Designing a minibinder for a Lysobacter transposase

The target is a putative IS4/5 family transposase from Lysobacter sp. yr284, possibly just one domain of it.

Target sequence: MHRPIQMHGPLERQAEPRAAARTGADDEAGFVRLGDQEWAQFVEVARTVIHLRPAEEDNTRRFVEAVLTVMSGRRFWAQLPSERFGKWYLHHHRNLRWLERGVWLALAQREAFGSERSRQMIGFVERQRASLQRQRARRRARLLSKDG

Starting binder sequence: RRRRRGRGDDDDDDREIERLYRQLRRVIRRLKRATDDGDRDEARRLADELADYMERLREFNLDDGLMQLVDVIADEEGISEDLAVRIKRRLMR

This is the structural model for those sequences.
């Protein structure tokens, strides 16, 4: 019954994989890159709901770009190249914490990156929270059945 | 957990997750080899080990990440579609 993400698509139930944008050799894979102004707008909003360490700015910016790439439907988490983003599963886990703190909804409410991006963020949060609820329910059911 | 313990606890979680993903990848590769070799006893043992790592990773609510990891490994290691489906079904339980 519970299936992993769609066989050929992003984490979203209806989205199909987008063709990679061709900008250069590996960049034609279509990664989201934030400019300095976009990053500043992100920081202004995000720091109202989470603590952002200045010493970790490069790592946090890389993480945000990873999430935005997944959110846009350009890549699954596991398709994020480690040379660009490091270990995708750590970004996935960190994002669960950010979902709980409401970072993406705060950005969407401010329309920090425009109304289309805000709609993407809201849809992303809804899908990720639904997935997290299903995972927690399965774990609880396993513990009650002593299946593990 | 109610207690917030600062960044050191998050780093410990990240290290454990990384270790578990690394081990899961190794077990899946060995399971493919055992299956290709027809070594049913080794395949069964590896399937049990796989289930253990999966259960530990589920404590971090990363079940969907496990499905994606299997898809990546299947592509990289040339795991048969039939084996990949069986692995993913086991992960969903």
């Amino acid at each position: 019954m519970h299936r992993p993400i769609q066989m050929h698509g992003p984490l979203e139930r209806q989205a199909e994989p987008r063709a990679a944008a061709r900008t250069g050799a590996d960049d034609e894979a279509g990664f989201v890159r934030l400019g300095d102004q976009e990053w500043a707008q992100f920081v202004e909003v995000a720091r109202t709901v989470i603590h952002l360490r200045p010493a970790e700015e490069d790592n946090t910016r890389r993480f945000v770009e990873a999430v935005l790439t997944v959110m846009s439907g350009r890549r699954f988490w596991a398709q994020l190249p480690s040379e660009r983003f490091g270990k995708w599963y750590l970004h996935h886990h960190r994002n669960l914490r950010w979902l709980e703190r409401g970072v993406w909804l705060a950005l969407a409410q401010r329309e920090a990156f425009g109304s289309e991006r805000s709609r993407q963020m809201i849809g992303f949060v809804e899908r990720q929270r639904a997935s997290l609820q299903r995972q927690r329910a399965r774990r609880r059911a396993r513990l009650l059945s002593k299946d593990g | 957990r109610r207690r917030r313990r600062g960044r050191g606890d998050d780093d410990d979680d990240d290290r454990e997750i990384e270790r578990l993903y690394r081990q899961l990848r190794r077990v899946i590769r060995r399971l493919k080899r055992a299956t290709d070799d027809g070594d049913r006893d080794e395949a069964r043992r590896l399937a049990d080990e796989l289930a253990d790592y999966m259960e530990r990773l589920r404590e971090f609510n990363l079940d969907d990440g496990l499905m994606q990891l299997v898809d990546v490994i299947a592509d990289e290691e040339g795991i048969s579609e039939d084996l990949a489906v069986r692995i993913k079904r086991r992960l969903m339980r």

All structures here are computer models, and every effect on binding is a prediction drawn from them, not a measurement.

Round 1 changes the binder's tyrosine 21 to leucine. The tyrosine, in helix 1, lies against the target's Trp88 and Tyr89. The variant is predicted to lose affinity relative to the parent, meaning the best design so far, and is dropped. It cannot be placed reliably on the target. Perhaps leucine, short and branched, fits this aromatic surface poorly.

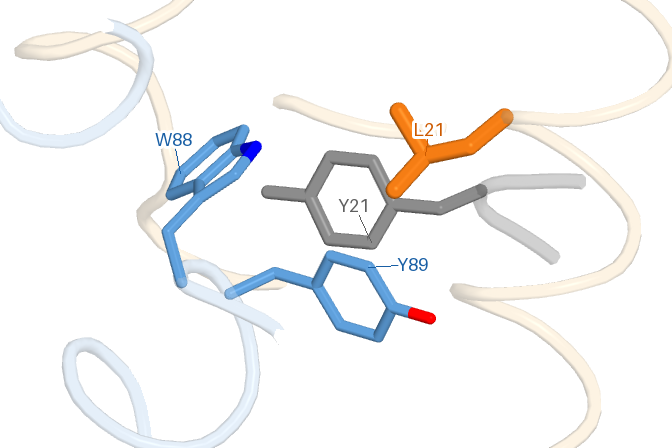
Tyrosine 21 to leucine beside the target's Trp88 and Tyr89, with the old side chain gray, the new one orange and target residues blue. Throughout, dashed lines are the polar contacts of just the one model drawn; the description keeps to bonds found in a majority of the models.

Round 2 makes two mutations in binder helix 3, glycine 65 to threonine and valine 72 to isoleucine. The glycine only grazes the target's Trp88 and His92, while the valine rests on its Ala78. The pair hurts predicted binding, so the parent stays. Again the model finds no dependable placement. Both mutations add bulk and may crowd the interface, but neither can be blamed individually.

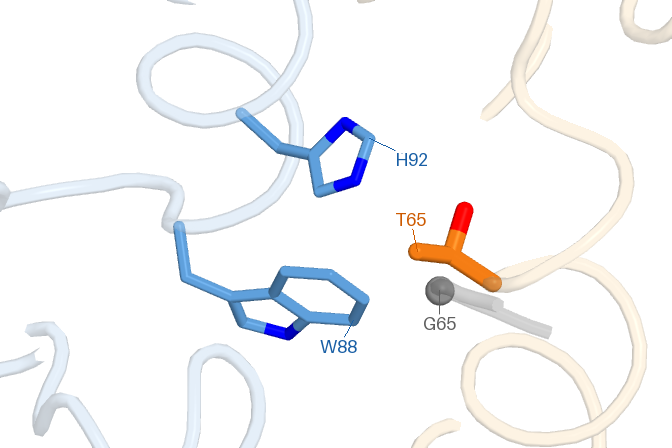
Glycine 65 to threonine, with the target's Trp88 and His92.

Round 3 changes arginine 4 to glutamine, in a binder loop that has no lasting contact with the target. The variant is expected to bind about as strongly as the parent and is not kept. The glutamine also makes no lasting contact, so this charge probably matters little.

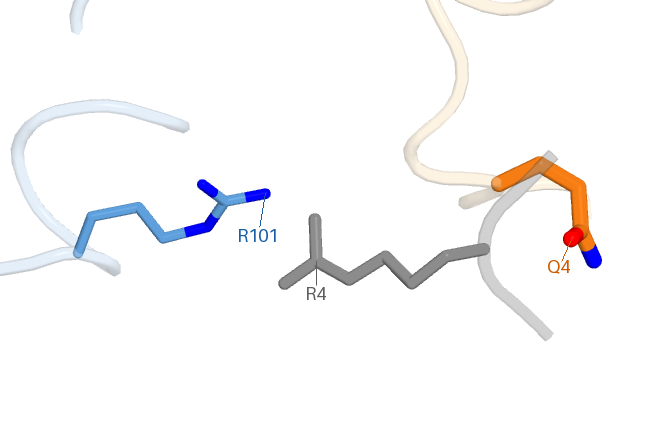
Arginine 4 to glutamine, with the target's Arg101.

Round 4 changes aspartate 63 to glutamate in binder helix 3. The aspartate lies against the target's Gln135, shares a backbone hydrogen bond with it, and forms a salt bridge with its Arg138. The modeled complex suggests tighter binding, and this variant becomes the parent. Glu63 keeps the same contacts. Its extra methylene may let the carboxylate meet the arginine with less strain, though the contacts alone do not explain the gain.

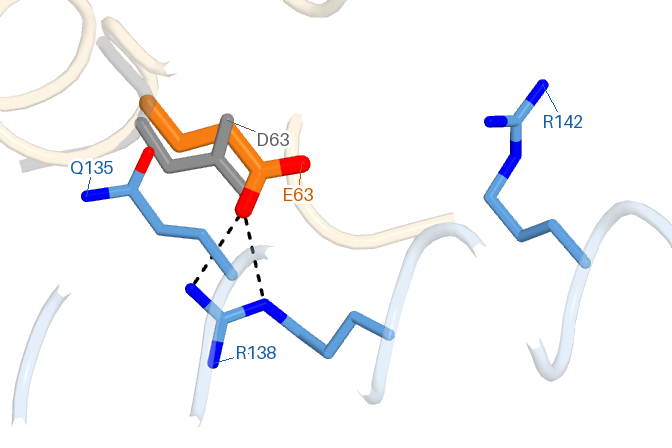
Aspartate 63 to glutamate, with the target's Gln135, Arg138 and Arg142.

Round 5 changes glutamine 68 to glutamate, also in helix 3. The glutamine touches the target's Trp77 and hydrogen-bonds to the backbone of Trp77 and Ala78 in that loop. Introduced into the parent, the mutation produces a predicted loss in binding and is discarded. The glutamate retains these contacts and also reaches the target's Phe76, so no missing contact accounts for the result. A charge may gain too little here to repay the cost of shedding water.

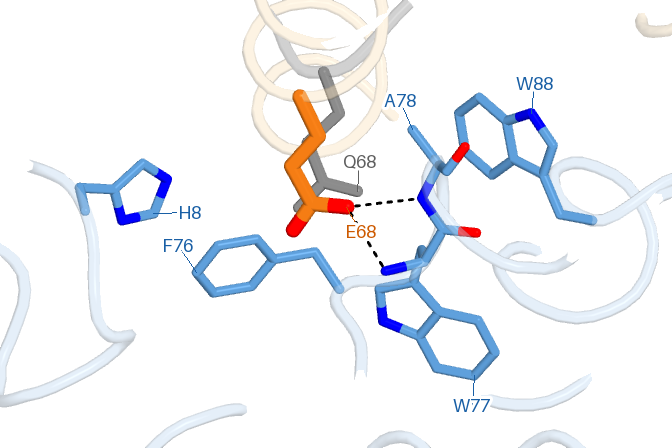
Glutamine 68 to glutamate, with target residues including Phe76, Trp77 and Ala78.

Round 6 combines arginine 25 to glutamate with asparagine 61 to aspartate. The binder's Arg25, in helix 1, has no persistent target contact. Its Asn61, in the loop before helix 3, sits against the target's Leu132 and hydrogen-bonds to Arg139. The predicted result is a gain in affinity, and both mutations carry forward. Glu25 still has no partner, whereas Asp61 stays on Leu132 and now lies against the target's Arg136, forming a salt bridge with it. An acid plausibly suits this arginine-rich helix, but the effects of the two mutations cannot be separated.

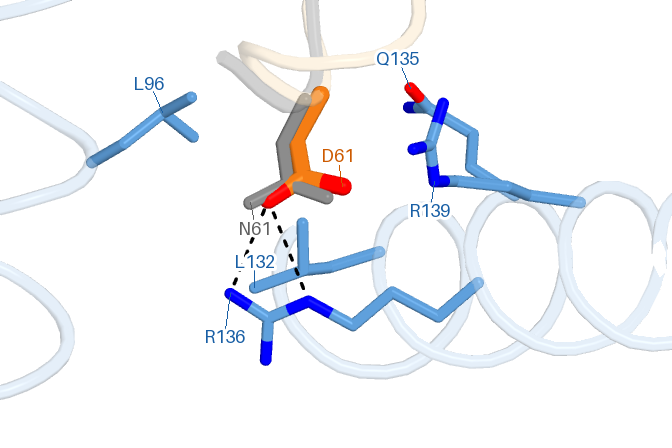
Asparagine 61 to aspartate, with target residues including Leu132, Arg136 and Arg139.

Round 7 changes leucine 69 to phenylalanine in binder helix 3, where the leucine rests on the target's Trp88. The change helps binding in the model and joins the parent. Phe69 meets the same tryptophan, and its broad ring probably covers the indole better. The gain comes even though the binder's Glu63 loses a salt bridge that it made with the target's Arg142 in the previous parent.

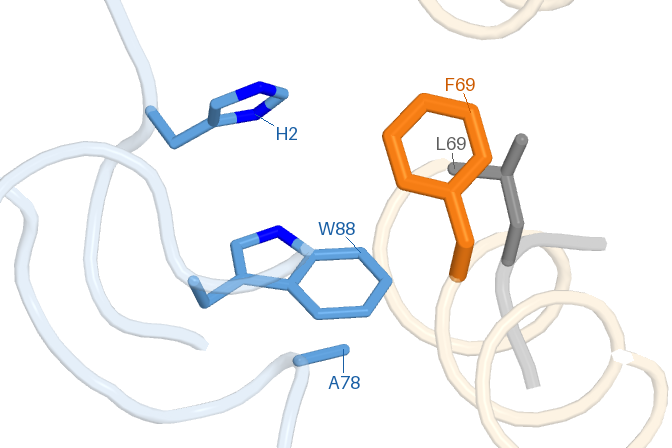
Leucine 69 to phenylalanine, with the target's His2, Ala78 and Trp88.

Round 8 changes arginine 58 to alanine in binder helix 2. This arginine shares a backbone hydrogen bond with the target's Arg139 and presses against its Arg142, putting two positive charges close together. The variant is predicted to bind more strongly than the parent and replaces it. Ala58 preserves the hydrogen bond but no longer touches Arg142. Relief of charge repulsion is the likely reason, which shows how giving up a contact can be useful.

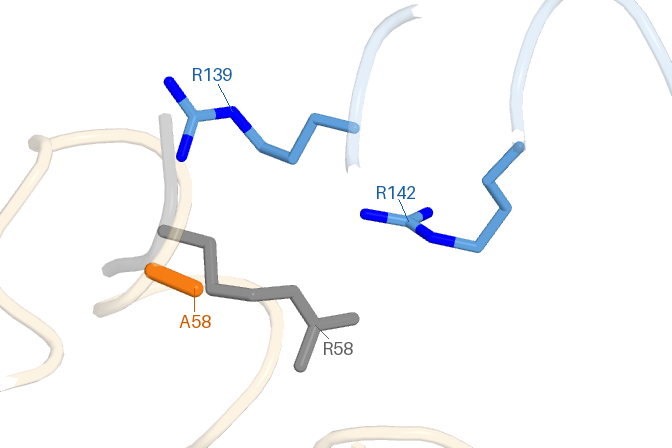
Arginine 58 to alanine, with the target's Arg139 and Arg142.

Round 9 tries glutamine 68 to glutamate again, on the current parent. Here the glutamine touches the target's Phe76 and hydrogen-bonds to the backbone of Trp77 and Ala78. The modeled complex suggests unchanged binding, so glutamine stays. The glutamate keeps those contacts and adds packing against Trp77. The contacts do not reveal why the earlier penalty disappears, but in neither background does the charge offer an advantage.

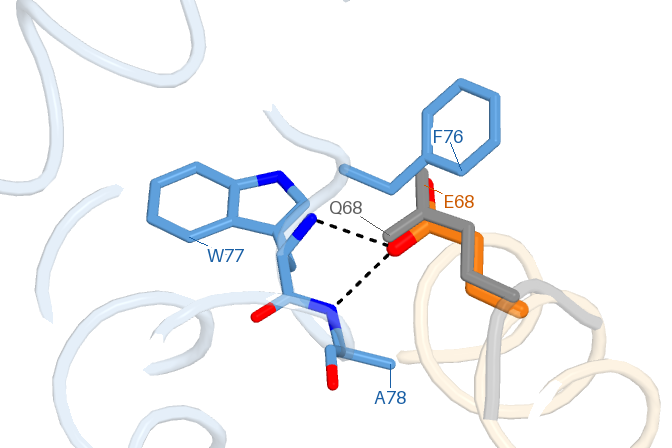
Glutamine 68 to glutamate, with the target's Phe76, Trp77 and Ala78.

Round 10 changes aspartate 75 to glutamate, at a position in binder helix 3 without a stable target contact. The mutation produces no net change in predicted binding and is left behind. Glu75 finds no partner either. Elsewhere the binder's Glu55 gains a salt bridge to the target's Arg142, evidently too little to shift the outcome.

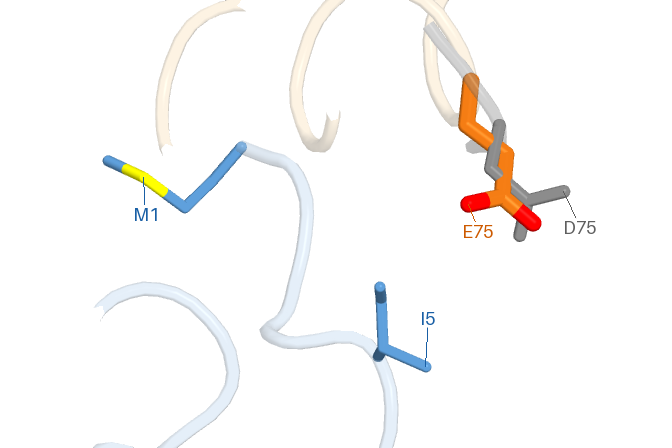
Aspartate 75 to glutamate, with the target's Met1 and Ile5.

Round 11 pairs tyrosine 21 to methionine with glutamate 42 to arginine. The tyrosine lies against the target's Trp88 and Tyr89, while the glutamate, in binder helix 2, has no regular contact with the target. Predicted affinity rises, and the double mutant becomes the parent.

Met21 touches only Tyr89, Arg42 makes no regular contact, and the binder shifts on the target. Its Glu18 moves from the target's Tyr89 to Leu90, its Asp61 reaches Leu96, and its Phe69 reaches Ala78. Flexible, unbranched methionine may allow a fit that neither tyrosine nor leucine offers, although a contribution from Arg42 cannot be excluded.

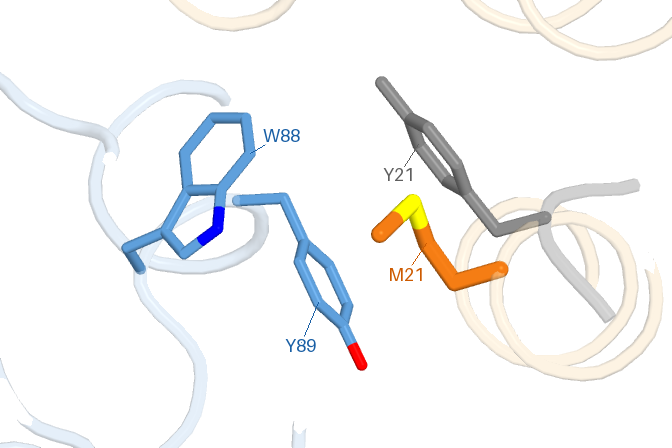
Tyrosine 21 to methionine, with the target's Trp88 and Tyr89.

Round 12 combines alanine 58 to tryptophan with glutamate 76 to glutamine. The alanine has its backbone hydrogen bond with the target's Arg139, and the glutamate, in binder helix 3, has no consistent target contact. Together the changes hurt predicted binding, and neither is kept. Trp58 retains the hydrogen bond without adding packing, Gln76 gains no partner, and the binder moves again. The bulky indole might disturb the fit, but the lost charge at position 76 could also matter.

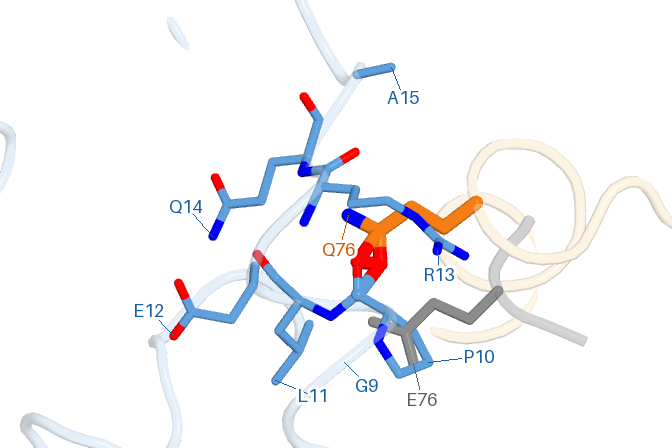
Glutamate 76 to glutamine, with the target's stretch from Gly9 to Ala15.

Round 13 changes arginine 7 to valine in binder helix 1. The arginine lies against the target's Arg53, another meeting of like charges. The variant is expected to bind about as strongly as the parent, which is retained. Val7 has no lasting target contact. Lost packing may offset the relief of repulsion, or this encounter may simply count for little.

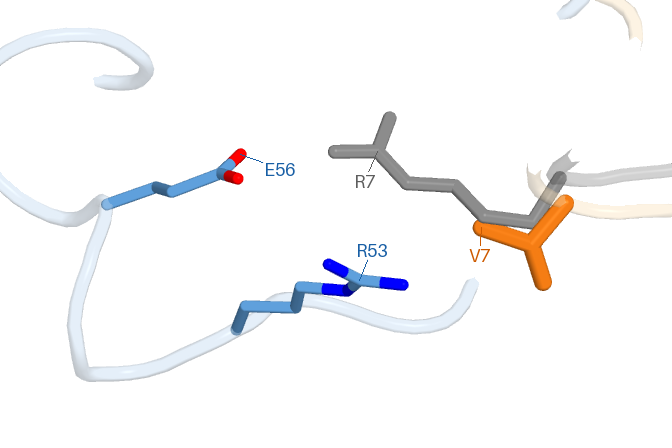
Arginine 7 to valine, with the target's Arg53 and Glu56.

Round 14 changes leucine 66 to glutamine in binder helix 3, where the leucine only brushes the target's Trp88. The modeled complex suggests looser binding, and leucine stays. Gln66 brushes Trp88 too, but the contacts gained in round 11 come undone. The binder's Glu18 returns from Leu90 to Tyr89, its Met21 touches Trp88, and its Asp61 and Phe69 lose Leu96 and Ala78 respectively. The leucine may help hold the binder's helices in position, a job a polar side chain would do less well.

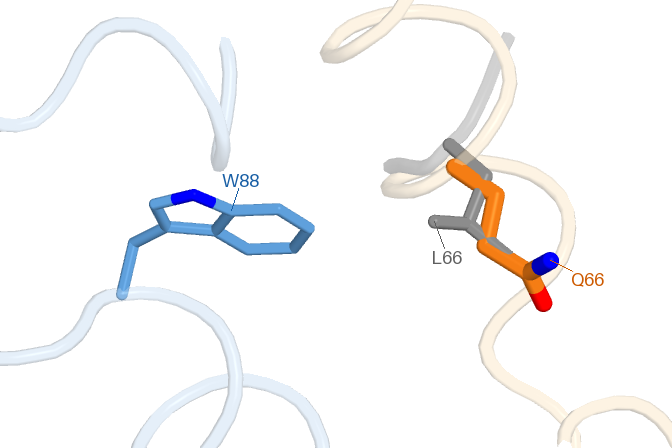
Leucine 66 to glutamine, with the target's Trp88.

Round 15 changes glutamate 18 to lysine in binder helix 1. The glutamate touches the target's Lys87 and Leu90 and forms a salt bridge with that lysine. The mutation produces no net change in predicted binding and is not adopted. Lys18 keeps only the Leu90 contact. The salt bridge therefore seems to be worth little, as is common for ion pairs exposed to water.

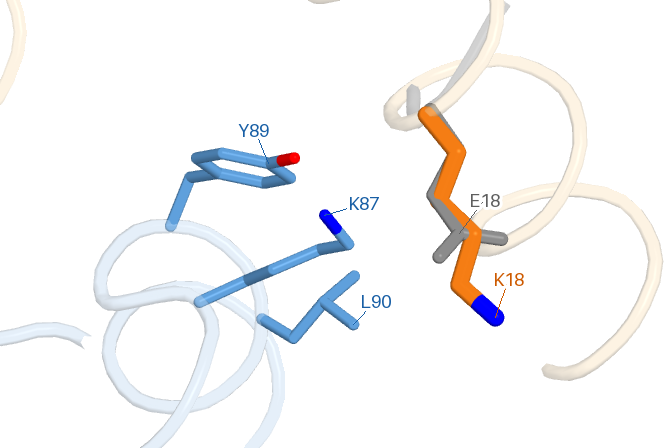
Glutamate 18 to lysine, with the target's Lys87, Tyr89 and Leu90.

The best design overall is the parent from round 11, predicted to bind far better than the start, with a confidently modeled interface. It carries the new residues Met21, Glu25, Arg42, Ala58, Asp61, Glu63 and Phe69.

Final binder sequence: RRRRRGRGDDDDDDREIERLMRQLERVIRRLKRATDDGDRDRARRLADELADYMERLAEFDLEDGLMQFVDVIADEEGISEDLAVRIKRRLMR

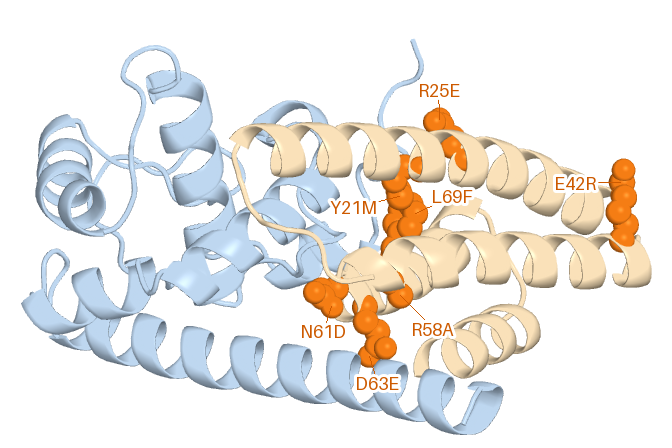
The whole final complex, with the target pale blue, the binder pale orange and the side chains that differ from the start as orange spheres.

The predictions favor nonpolar side chains against the target's aromatic surface. Phenylalanine at binder position 69 suits Trp88, and methionine at 21, tested only alongside another mutation, lies on Tyr89. The binder's Ile17 and Leu62, never varied, extend this packing to the target's His92 and His93. Leucine is preferred at 66, probably as structural support, and neutral glutamine at 68 serves the backbone of Trp77 and Ala78 at least as well as glutamate.

Along the target's arginine-rich helix, the predictions favor acids and no competing positive charge: glutamate at binder position 63 for Arg138, alanine at 58 near Arg142, and probably aspartate at 61 for Arg136 and Arg139. The mutations tried at binder positions 4, 7, 18 and 75 make little predicted difference. The models argue against leucine at 21, glutamine at 66 and arginine at 58, and against two pairings: threonine at 65 with isoleucine at 72, and tryptophan at 58 with glutamine at 76.